# Nanobody contacts with the cysteine protease Prp

This site on the ribosomal processing cysteine protease Prp from Eubacterium mixes nonpolar side chains with amides, hydroxyls and acids, spread over helices and strands. A binder has to cover the nonpolar surface while finding partners for any polar groups it takes out of water.

Target sequence: MTNITFYKTNNSFVGFRVLGHSGYAEEGSDIVCAGISVLTINFINSVDSFTNDKFILNENPDKALIEFKFKSKSSEQSQLLFKSLALGLNDLYEENRDFISLDYKEV

Starting nanobody (VHH): QVQLQESGGGLVQAGGSLRLSCAASGSISSFFFLGWYRQAPGKQRELVAVILGRFIYPADSVKGRFTISRDNAKNTVYLQMDSLRPEDTAVYYCNARVGLFSRDGYWGQGTQVTVSS

Folding the sequences together gives this model.
């Protein structure tokens, strides 16, 4: 089970967390994990390439964890990129409910 | 199967520099996650710097002092460590992964870095 949490404040995205299983991969989840990885990497690279927004990345392979948080209020460009990430991850979640848990958390 | 071997650690005085190398026994071009991590005695292993596809991220504690790079032709990942401090003392580990999850990932055995005051 991969747990995806989007962090929001006053209807704006401020970050996300992806937490997967470490040490034991479920059979049939490889393509799902690849999809999550590509969408997540592309989002981070896009924020870095197309915006001046600053962020903190917490990454721990022992826990299969990646967490992204903006340091301050993000640009409209970053919000669009976040909406795109959420669209893609929601689509994966809808087709793969056995492998993905997805929620939104007000912070 | 890929094996990773770190080298370049040692004893250095504060303010000094070291360059760590992580040599892979096979191609690293397909790994989207290449990183350096460190573990001090009694502490959890922590991120030092990572390459995520095209994006290079040094952790805040080392930003401006440490630089991660890769050479796909030599199948090697580097960590250039400048302005070293005693709190940088740790075992440094290299990690390579295809994606976010460690299932297809590999760890080196580590190299000791000791920074004396």
């Amino acid at each position: 089970m991969t747990n995806i949490t989007f962090y929001k404040t006053n209807n704006s995205f401020v970050g996300f967390r992806v937490l997967g299983h470490s040490g034991y991969a479920e059979e049939g989840s490889d393509i799902v994990c690849a999809g999550i990885s590509v969408l997540t990497i592309n989002f981070i690279n896009s924020v870095d390439s197309f915006t001046n927004d600053k962020f903190i990345l917490n990454e721990n392979p022992d826990k299969a964890l990646i967490e992204f948080k903006f340091k301050s209020k993000s640009s409209e460009q970053s919000q669009l990129l976040f909406k795109s990430l959420a669209l893609g991850l929601n689509d994966l979640y809808e087709e793969n409910r056995d492998f993905i848990s997805l929620d939104y958390k007000e912070v | 199967q890929v094996q990773l071997q770190e080298s370049g650690g040692g004893l250095v005085q504060a303010g000094g520099s070291l360059r760590l190398s992580c040599a892979a026994s096979g191609s690293i071009s397909s790994f989207f996650f290449l990183g350096w991590y460190r573990q001090a005695p009694g502490k959890q292993r922590e991120l030092v710097a990572v390459i995520l596809g095209r994006f290079i991220y040094p952790a805040d504690s080392v930003k401006g002092r440490f630089t991660i790079s890769r050479d796909n032709a030599k199948n090697t990942v580097y960590l250039q460590m400048d302005s070293l401090r005693p709190e940088d003392t740790a075992v440094y580990y290299c990690n390579a992964r295809v994606g976010l999850f460690s299932r297809d990932g590999y760890w080196g055995q580590g190299t000791q870095v000791t920074v004396s005051s």

Every structure and effect described here comes from a predictive model, and no binding has been measured. Numbering runs sequentially along each chain, without an antibody numbering scheme. Substitutions are always in the nanobody, and each variant is built from, and compared with, the best design so far.

## The CDR3 tip and its neighbors

The variant combining p.Asn95Tyr, p.Gly99Ala and p.Leu100Ala in CDR3 is a much poorer predicted binder. Leu100 originally rests against target Ile36, Ser37, Thr40 and Ile66, while Asn95 and Gly99 only graze the target. Alanine probably covers too little of that patch, but the variant has no reliable pose and the three effects cannot be separated.

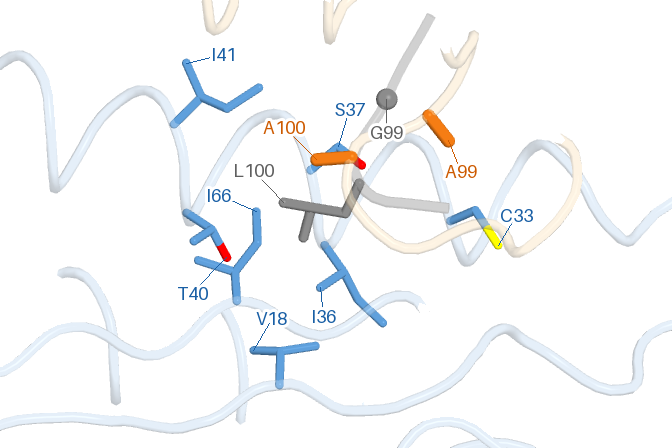
Nanobody p.Leu100Ala and p.Gly99Ala near target Ile36, Ser37, Thr40 and Ile66, with old side chains gray, new ones orange and target residues blue. Throughout, dashed lines are the polar contacts of just the one model drawn; the discussion ignores those that don't recur across predictions.

Pairing p.Val50Asn and p.Gly53Ala in CDR2 with p.Leu100His also gives a much poorer predicted binder. Val50 and Gly53 make little or no contact beforehand, so the loss of leucine's packing is one suspect, though the CDR2 changes could distort their own loop. No dependable pose emerges to settle it.

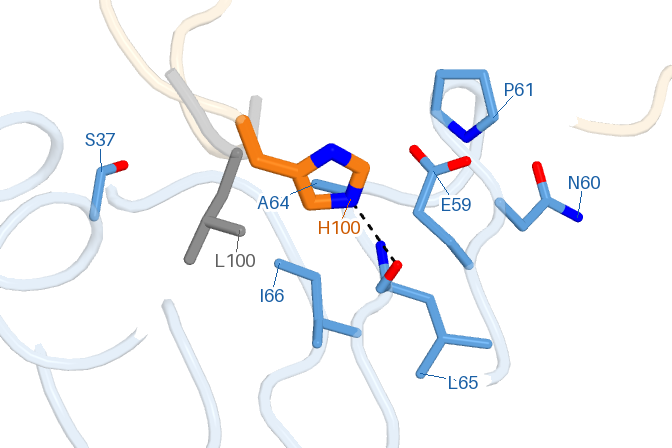
Nanobody p.Leu100His with target Ser37, Glu59, Leu65 and Ile66.

With p.Leu52Pro, p.Leu100Arg and p.Phe101Pro, the nanobody is again a far poorer predicted binder, and its placement is uncertain. Leu52 normally lies against target Ile44, and Phe101 against target Thr2, Val18, Gly20 and Cys33. A charge and two backbone-restricting prolines replace three hydrophobic contact residues, and any of them could be responsible.

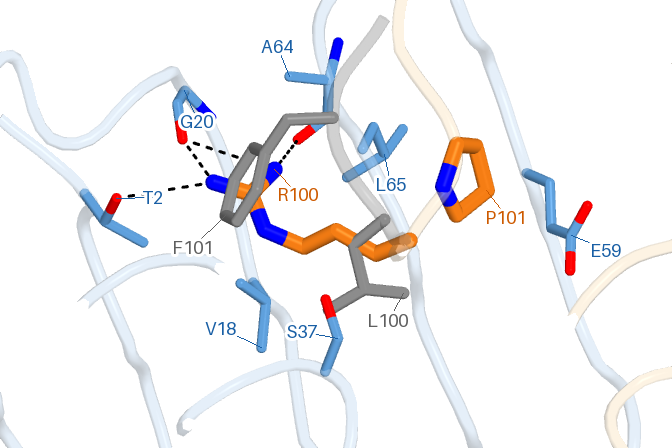
Nanobody p.Leu100Arg and p.Phe101Pro with target Thr2, Val18, Gly20 and Ser37.

## CDR2 and the helix bearing target Asn45

The single substitution p.Phe55His makes a better predicted binder. The phenylalanine packs against target Ile44, Asp48 and Phe55, whereas histidine lies against target Asn45 and hydrogen-bonds to Asp48. Nanobody Tyr57 trades its hydrogen bond to the target Leu57 backbone for bonds to Asn45 and the Ile44 backbone. A polar ring seems to suit this polar stretch of helix, even though nanobody Arg54 loses a hydrogen bond and Arg103 a salt bridge. His55 is carried forward.

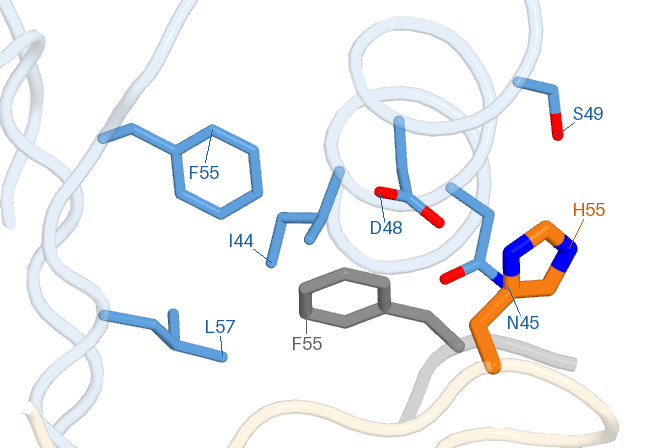
Nanobody p.Phe55His with target Ile44, Asn45, Asp48 and Phe55.

## CDR3 and the surface around target Cys33

Introducing p.Leu100Tyr yields a poorer predicted binder. Leucine contacts target Ser37, Thr40, Ile41 and Ile66. Tyrosine keeps Ile66 and the backbone bond to Ser37, but points toward target Glu59, hydrogen-bonding to it and to the Asn60 and Leu65 backbones. These bonds apparently fail to repay the lost helix packing and the lost bond between nanobody His55 and target Asp48.

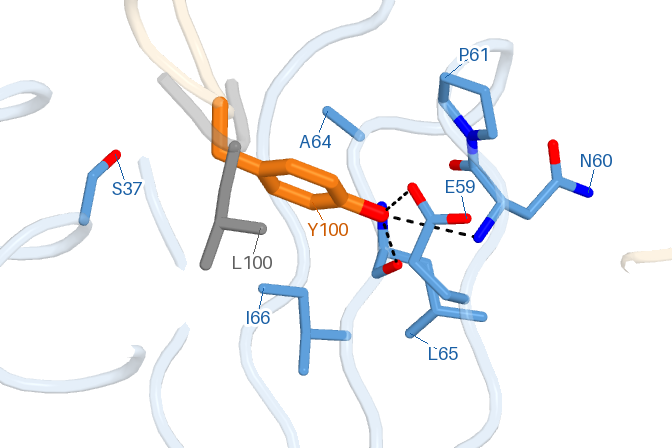
Nanobody p.Leu100Tyr with target Ser37, Glu59, Asn60, Leu65 and Ile66.

The p.Asp104Glu variant is about as good a predicted binder as the best design so far. Aspartate only brushes target Glu27 and Gly28, and glutamate finds no lasting partner, as fits a peripheral position. The salt bridge from nanobody Arg45 to target Asp62 disappears without evident cost. Asp104 stays.

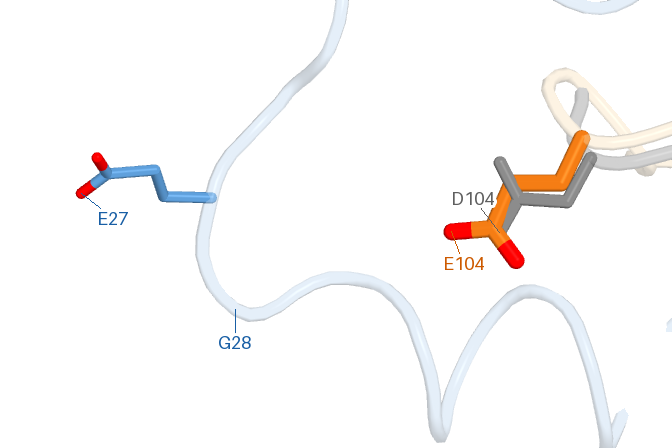
Nanobody p.Asp104Glu beside target Glu27 and Gly28.

Together, p.His55Phe, p.Phe101Arg and p.Gly105Glu produce a much poorer predicted binder that cannot be placed with confidence. The set removes histidine's bond to target Asp48 and the phenyl ring lying against target Val18, Cys33, Ile36 and Ala64. It also adds an acid where Gly105 has no stable contact. The individual costs are unknown.

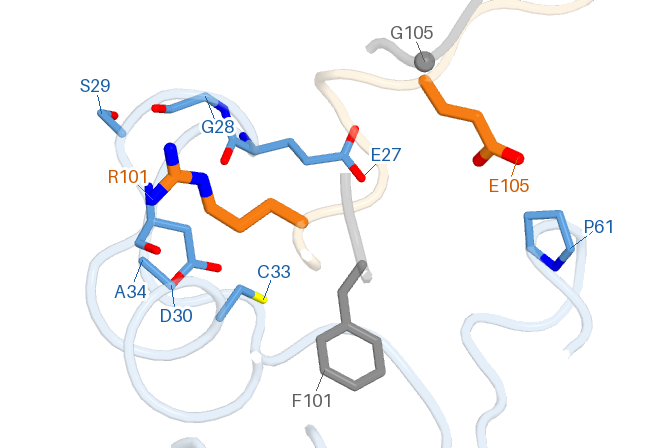
Nanobody p.Phe101Arg and p.Gly105Glu, overlaid on the earlier design's pose, with target Glu27, Asp30, Cys33 and Pro61.

The combination of p.Phe32Trp, p.Phe101Asp and p.Arg103His is a better predicted binder. In CDR1, tryptophan keeps phenylalanine's contact with target Ile41. Asp101 largely leaves the hydrophobic patch, just reaching target Cys33, and His103 gives up arginine's packing against target His21. Nanobody His55 switches its hydrogen bonding from target Asp48 to Asn45 and Ser49, and nanobody Asn95 settles against target Pro61. These contacts do not clearly explain the gain, and no single substitution can claim it. All three are kept.

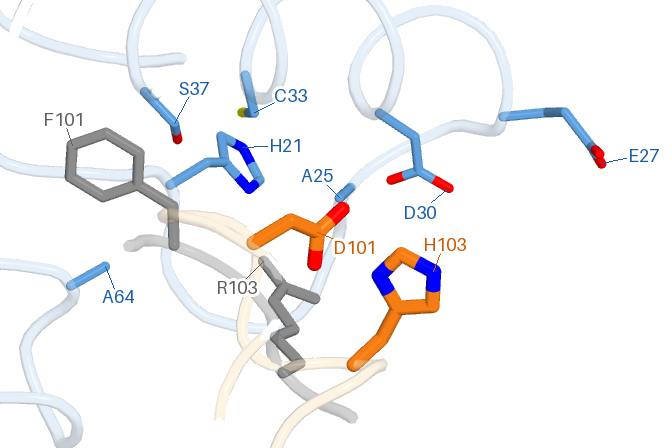
Nanobody p.Phe101Asp and p.Arg103His with target His21, Asp30, Cys33 and Ala64.

## The base and tip of CDR3

A variant carrying p.Arg97Gly is a poorer predicted binder. Arginine forms a salt bridge with target Glu59 and lies against Pro61, and glycine does neither. The pose shifts, with nanobody Tyr37 losing its hydrogen bond to Glu59 and Phe33 losing contact with target Ile41 and Glu59. This suggests that Arg97 holds its neighbors in place as well as pairing with the acid.

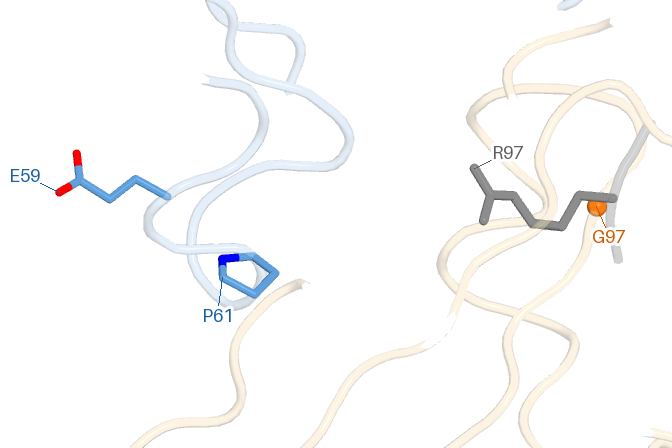
Nanobody p.Arg97Gly with target Glu59 and Pro61.

On the current background, p.Leu100Tyr gives a better predicted binder. Leucine touches target Ile36, Ser37 and Ile66. Tyrosine keeps the backbone bond to Ser37, packs against target Val18, Cys33, Ile36, Ala64 and Ile66, and hydrogen-bonds to Thr2 and the Gly20 backbone. Much of this is the pocket that nanobody Phe101 occupied when the same substitution fared worse. The likely explanation is that Asp101 leaves room for the ring, although positions 32 and 103 also differ. Tyr100 joins the best design so far.

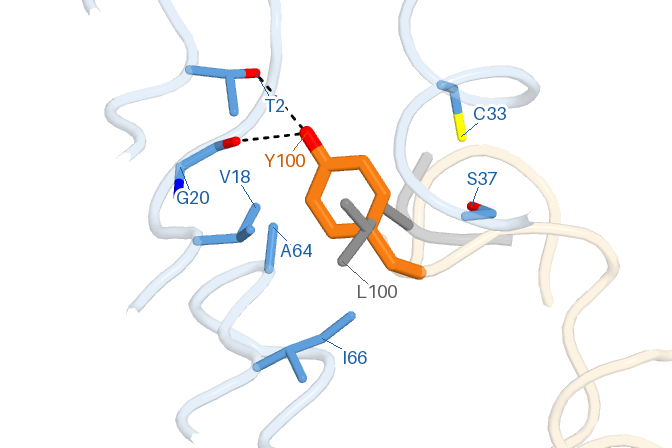
Nanobody p.Leu100Tyr with target Thr2, Val18, Gly20, Cys33, Ala64 and Ile66.

## CDR2 and CDR3 contacts

The substitution p.Tyr57Arg leaves a much poorer predicted binder. Tyrosine spans target Ile44, Asp48, Phe55 and Leu57 and hydrogen-bonds to Asn45. Arginine forms a salt bridge with Asp48 but retains only the Phe55 packing. Although nanobody Ser102 gains hydrogen bonds to target Pro61 and Asp62, the ion pair seems a poor exchange for a ring that covers nonpolar surface and also bonds to the helix.

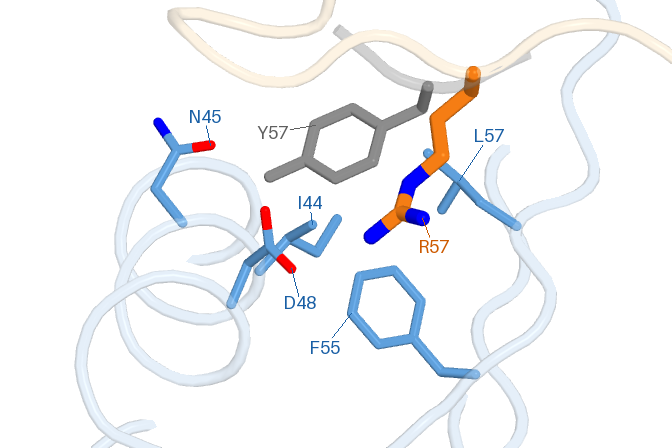
Nanobody p.Tyr57Arg with target Ile44, Asn45, Asp48, Phe55 and Leu57.

Combining p.His55Tyr, p.Tyr100Leu and p.Asp101Asn results in a far poorer predicted binder. Tyr55 bonds to target Ser49 in place of Asp48. Leu100 still reaches target Val18 and Ile36 but cannot hydrogen-bond to Thr2 or Gly20. Asn101 moves from target His21 and Ala64 to Cys33, and nanobody Ser102 loses hold of target Pro61. Reverting position 100 probably contributes, but need not explain the whole drop.

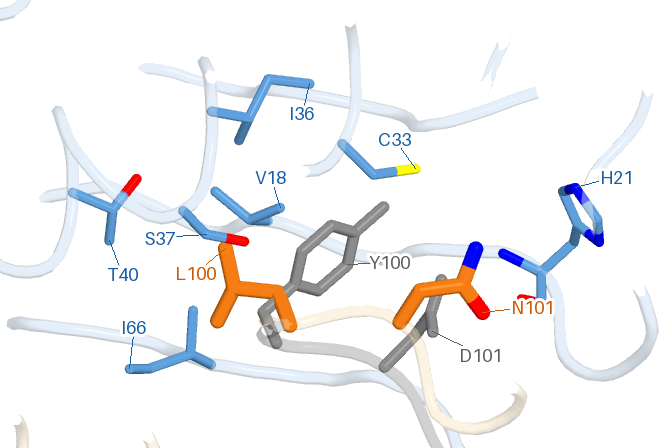
Nanobody p.Tyr100Leu and p.Asp101Asn with target Val18, His21, Cys33 and Ile36.

The variant with p.Tyr57Leu, p.Tyr100Leu and p.Asp101Gln is likewise a much poorer predicted binder, with no trustworthy pose. It removes both the tyrosine bonded to target Asn45 and the one bonded to target Thr2 and Gly20, while changing the residue beside target His21. Weakening two separate patches at once is a plausible cause.

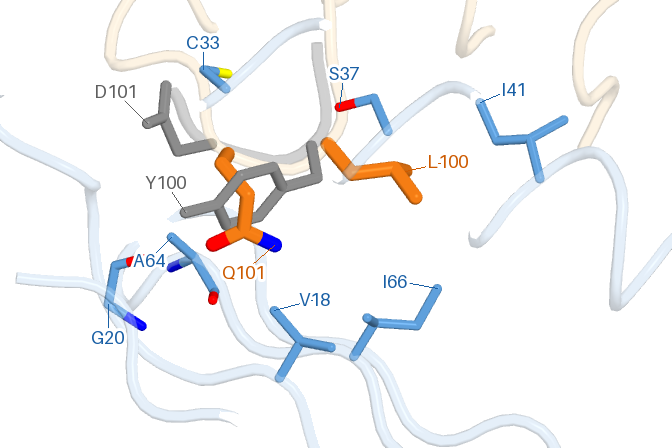
Nanobody p.Tyr100Leu and p.Asp101Gln with target Val18, Gly20, Cys33 and Ala64.

## CDR1 beside target Ile41

Adding a hydroxyl through p.Phe33Tyr makes a poorer predicted binder. Phenylalanine fits against target Ile41, Glu59 and Ile66. Tyrosine keeps the isoleucine contacts but loses Glu59 and makes no hydrogen bond to the target. Nanobody Tyr100 also parts from Ile66, so the hydroxyl may crowd this junction, at a cost that a new backbone bond between nanobody Ser102 and target Pro61 does not offset.

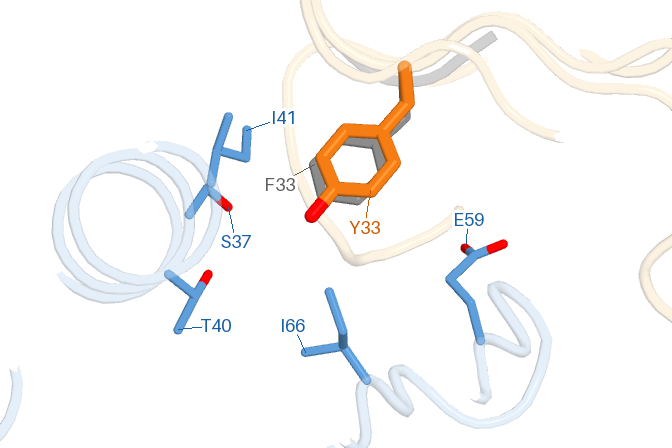
Nanobody p.Phe33Tyr with target Ile41, Glu59 and Ile66.

A far poorer predicted binder results from p.Phe33Met, p.Tyr100Ser and p.Asp104Tyr. Methionine preserves phenylalanine's partners, and Tyr104 gains packing and a hydrogen bond at target Asp30. Ser100 retains only target Ile66 and the backbone bond to Ser37, while nanobody Asp101 leaves target His21. The emptied pocket is the likeliest cause, though this variant does not isolate it.

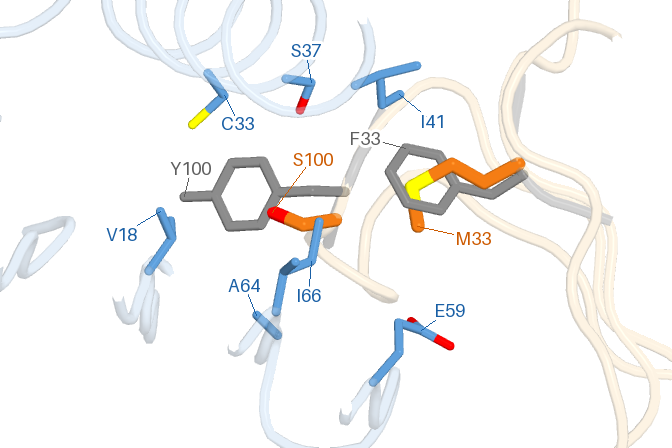
Nanobody p.Tyr100Ser and p.Phe33Met with target Val18, Cys33, Ile41 and Ile66.

## CDR2 between helix and strand

With p.Val50Gly, p.Tyr57Phe and p.Arg97Asn, the design is a much poorer predicted binder and has no convincing pose. Val50 only skims target Leu57 and Glu59. Phenylalanine lacks the hydroxyl that bonds to target Asn45, and asparagine cannot form a salt bridge with Glu59. The latter echoes the cost of p.Arg97Gly, but the hydroxyl's own value remains unresolved.

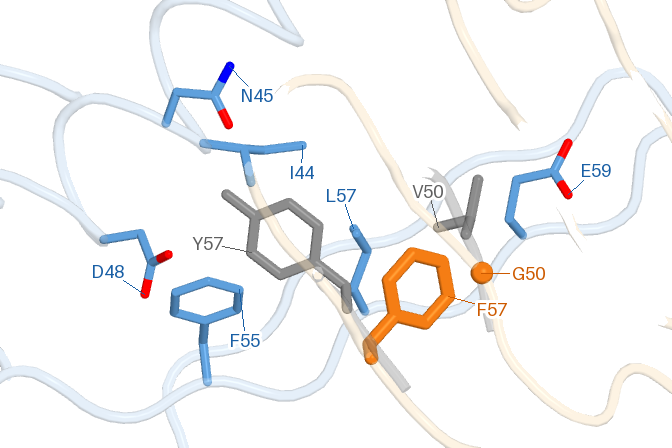
Nanobody p.Tyr57Phe and p.Val50Gly with target Ile44, Asn45, Leu57 and Glu59.

On its own, p.Leu52Pro gives a far poorer predicted binder. The backbone bond to target Asn45 survives, but packing moves from target Ile44 to Ile41. Nanobody Phe33 loses target Glu59, while Ser102 and Trp107 gain hydrogen bonds to target Pro61 and Asp62, respectively. Proline's short, rigid ring may reshape CDR2, since the contacts alone hardly explain so large a drop.

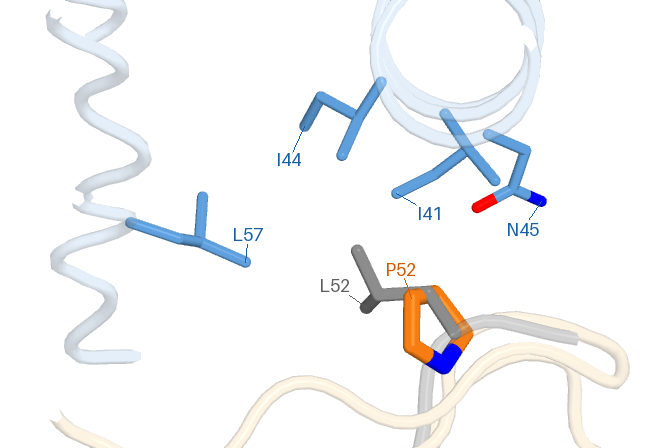
Nanobody p.Leu52Pro with target Ile41, Ile44, Asn45 and Leu57.

## The assembled interface

The best design overall carries p.Phe32Trp, p.Phe55His, p.Leu100Tyr, p.Phe101Asp and p.Arg103His. It is a much better predicted binder than the starting nanobody, with a confidently modelled interface.

Final sequence: QVQLQESGGGLVQAGGSLRLSCAASGSISSFWFLGWYRQAPGKQRELVAVILGRHIYPADSVKGRFTISRDNAKNTVYLQMDSLRPEDTAVYYCNARVGYDSHDGYWGQGTQVTVSS

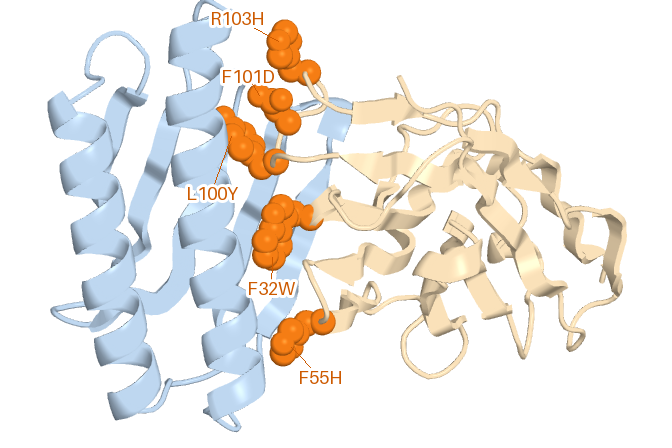
The final complex, with the target pale blue, the nanobody pale orange and side chains that differ from the start as orange spheres.

The predictions favor one aromatic ring in the pocket lined by target Val18, Cys33, Ile36 and Ala64, ideally Tyr100, which also bonds to target Thr2 and Gly20. It works beside the small Asp101, but not in the background containing Phe101. Along the target helix, the favored residues are Leu52 against Ile44, polar His55 near Asp48, and Tyr57 covering target Ile44, Phe55 and Leu57 while bonding to Asn45.

Target Glu59 is best met by the positive charge of nanobody Arg97, alongside Tyr37, and target Ile41 by the rings of Phe33 and Trp32, though tryptophan's own benefit is untested. Nanobody position 104 tolerates either acid. The predictions argue against proline at 52, arginine at 57, glycine at 97 and tyrosine at 33, and more generally against giving up close hydrophobic packing for an extra hydrogen bond or salt bridge.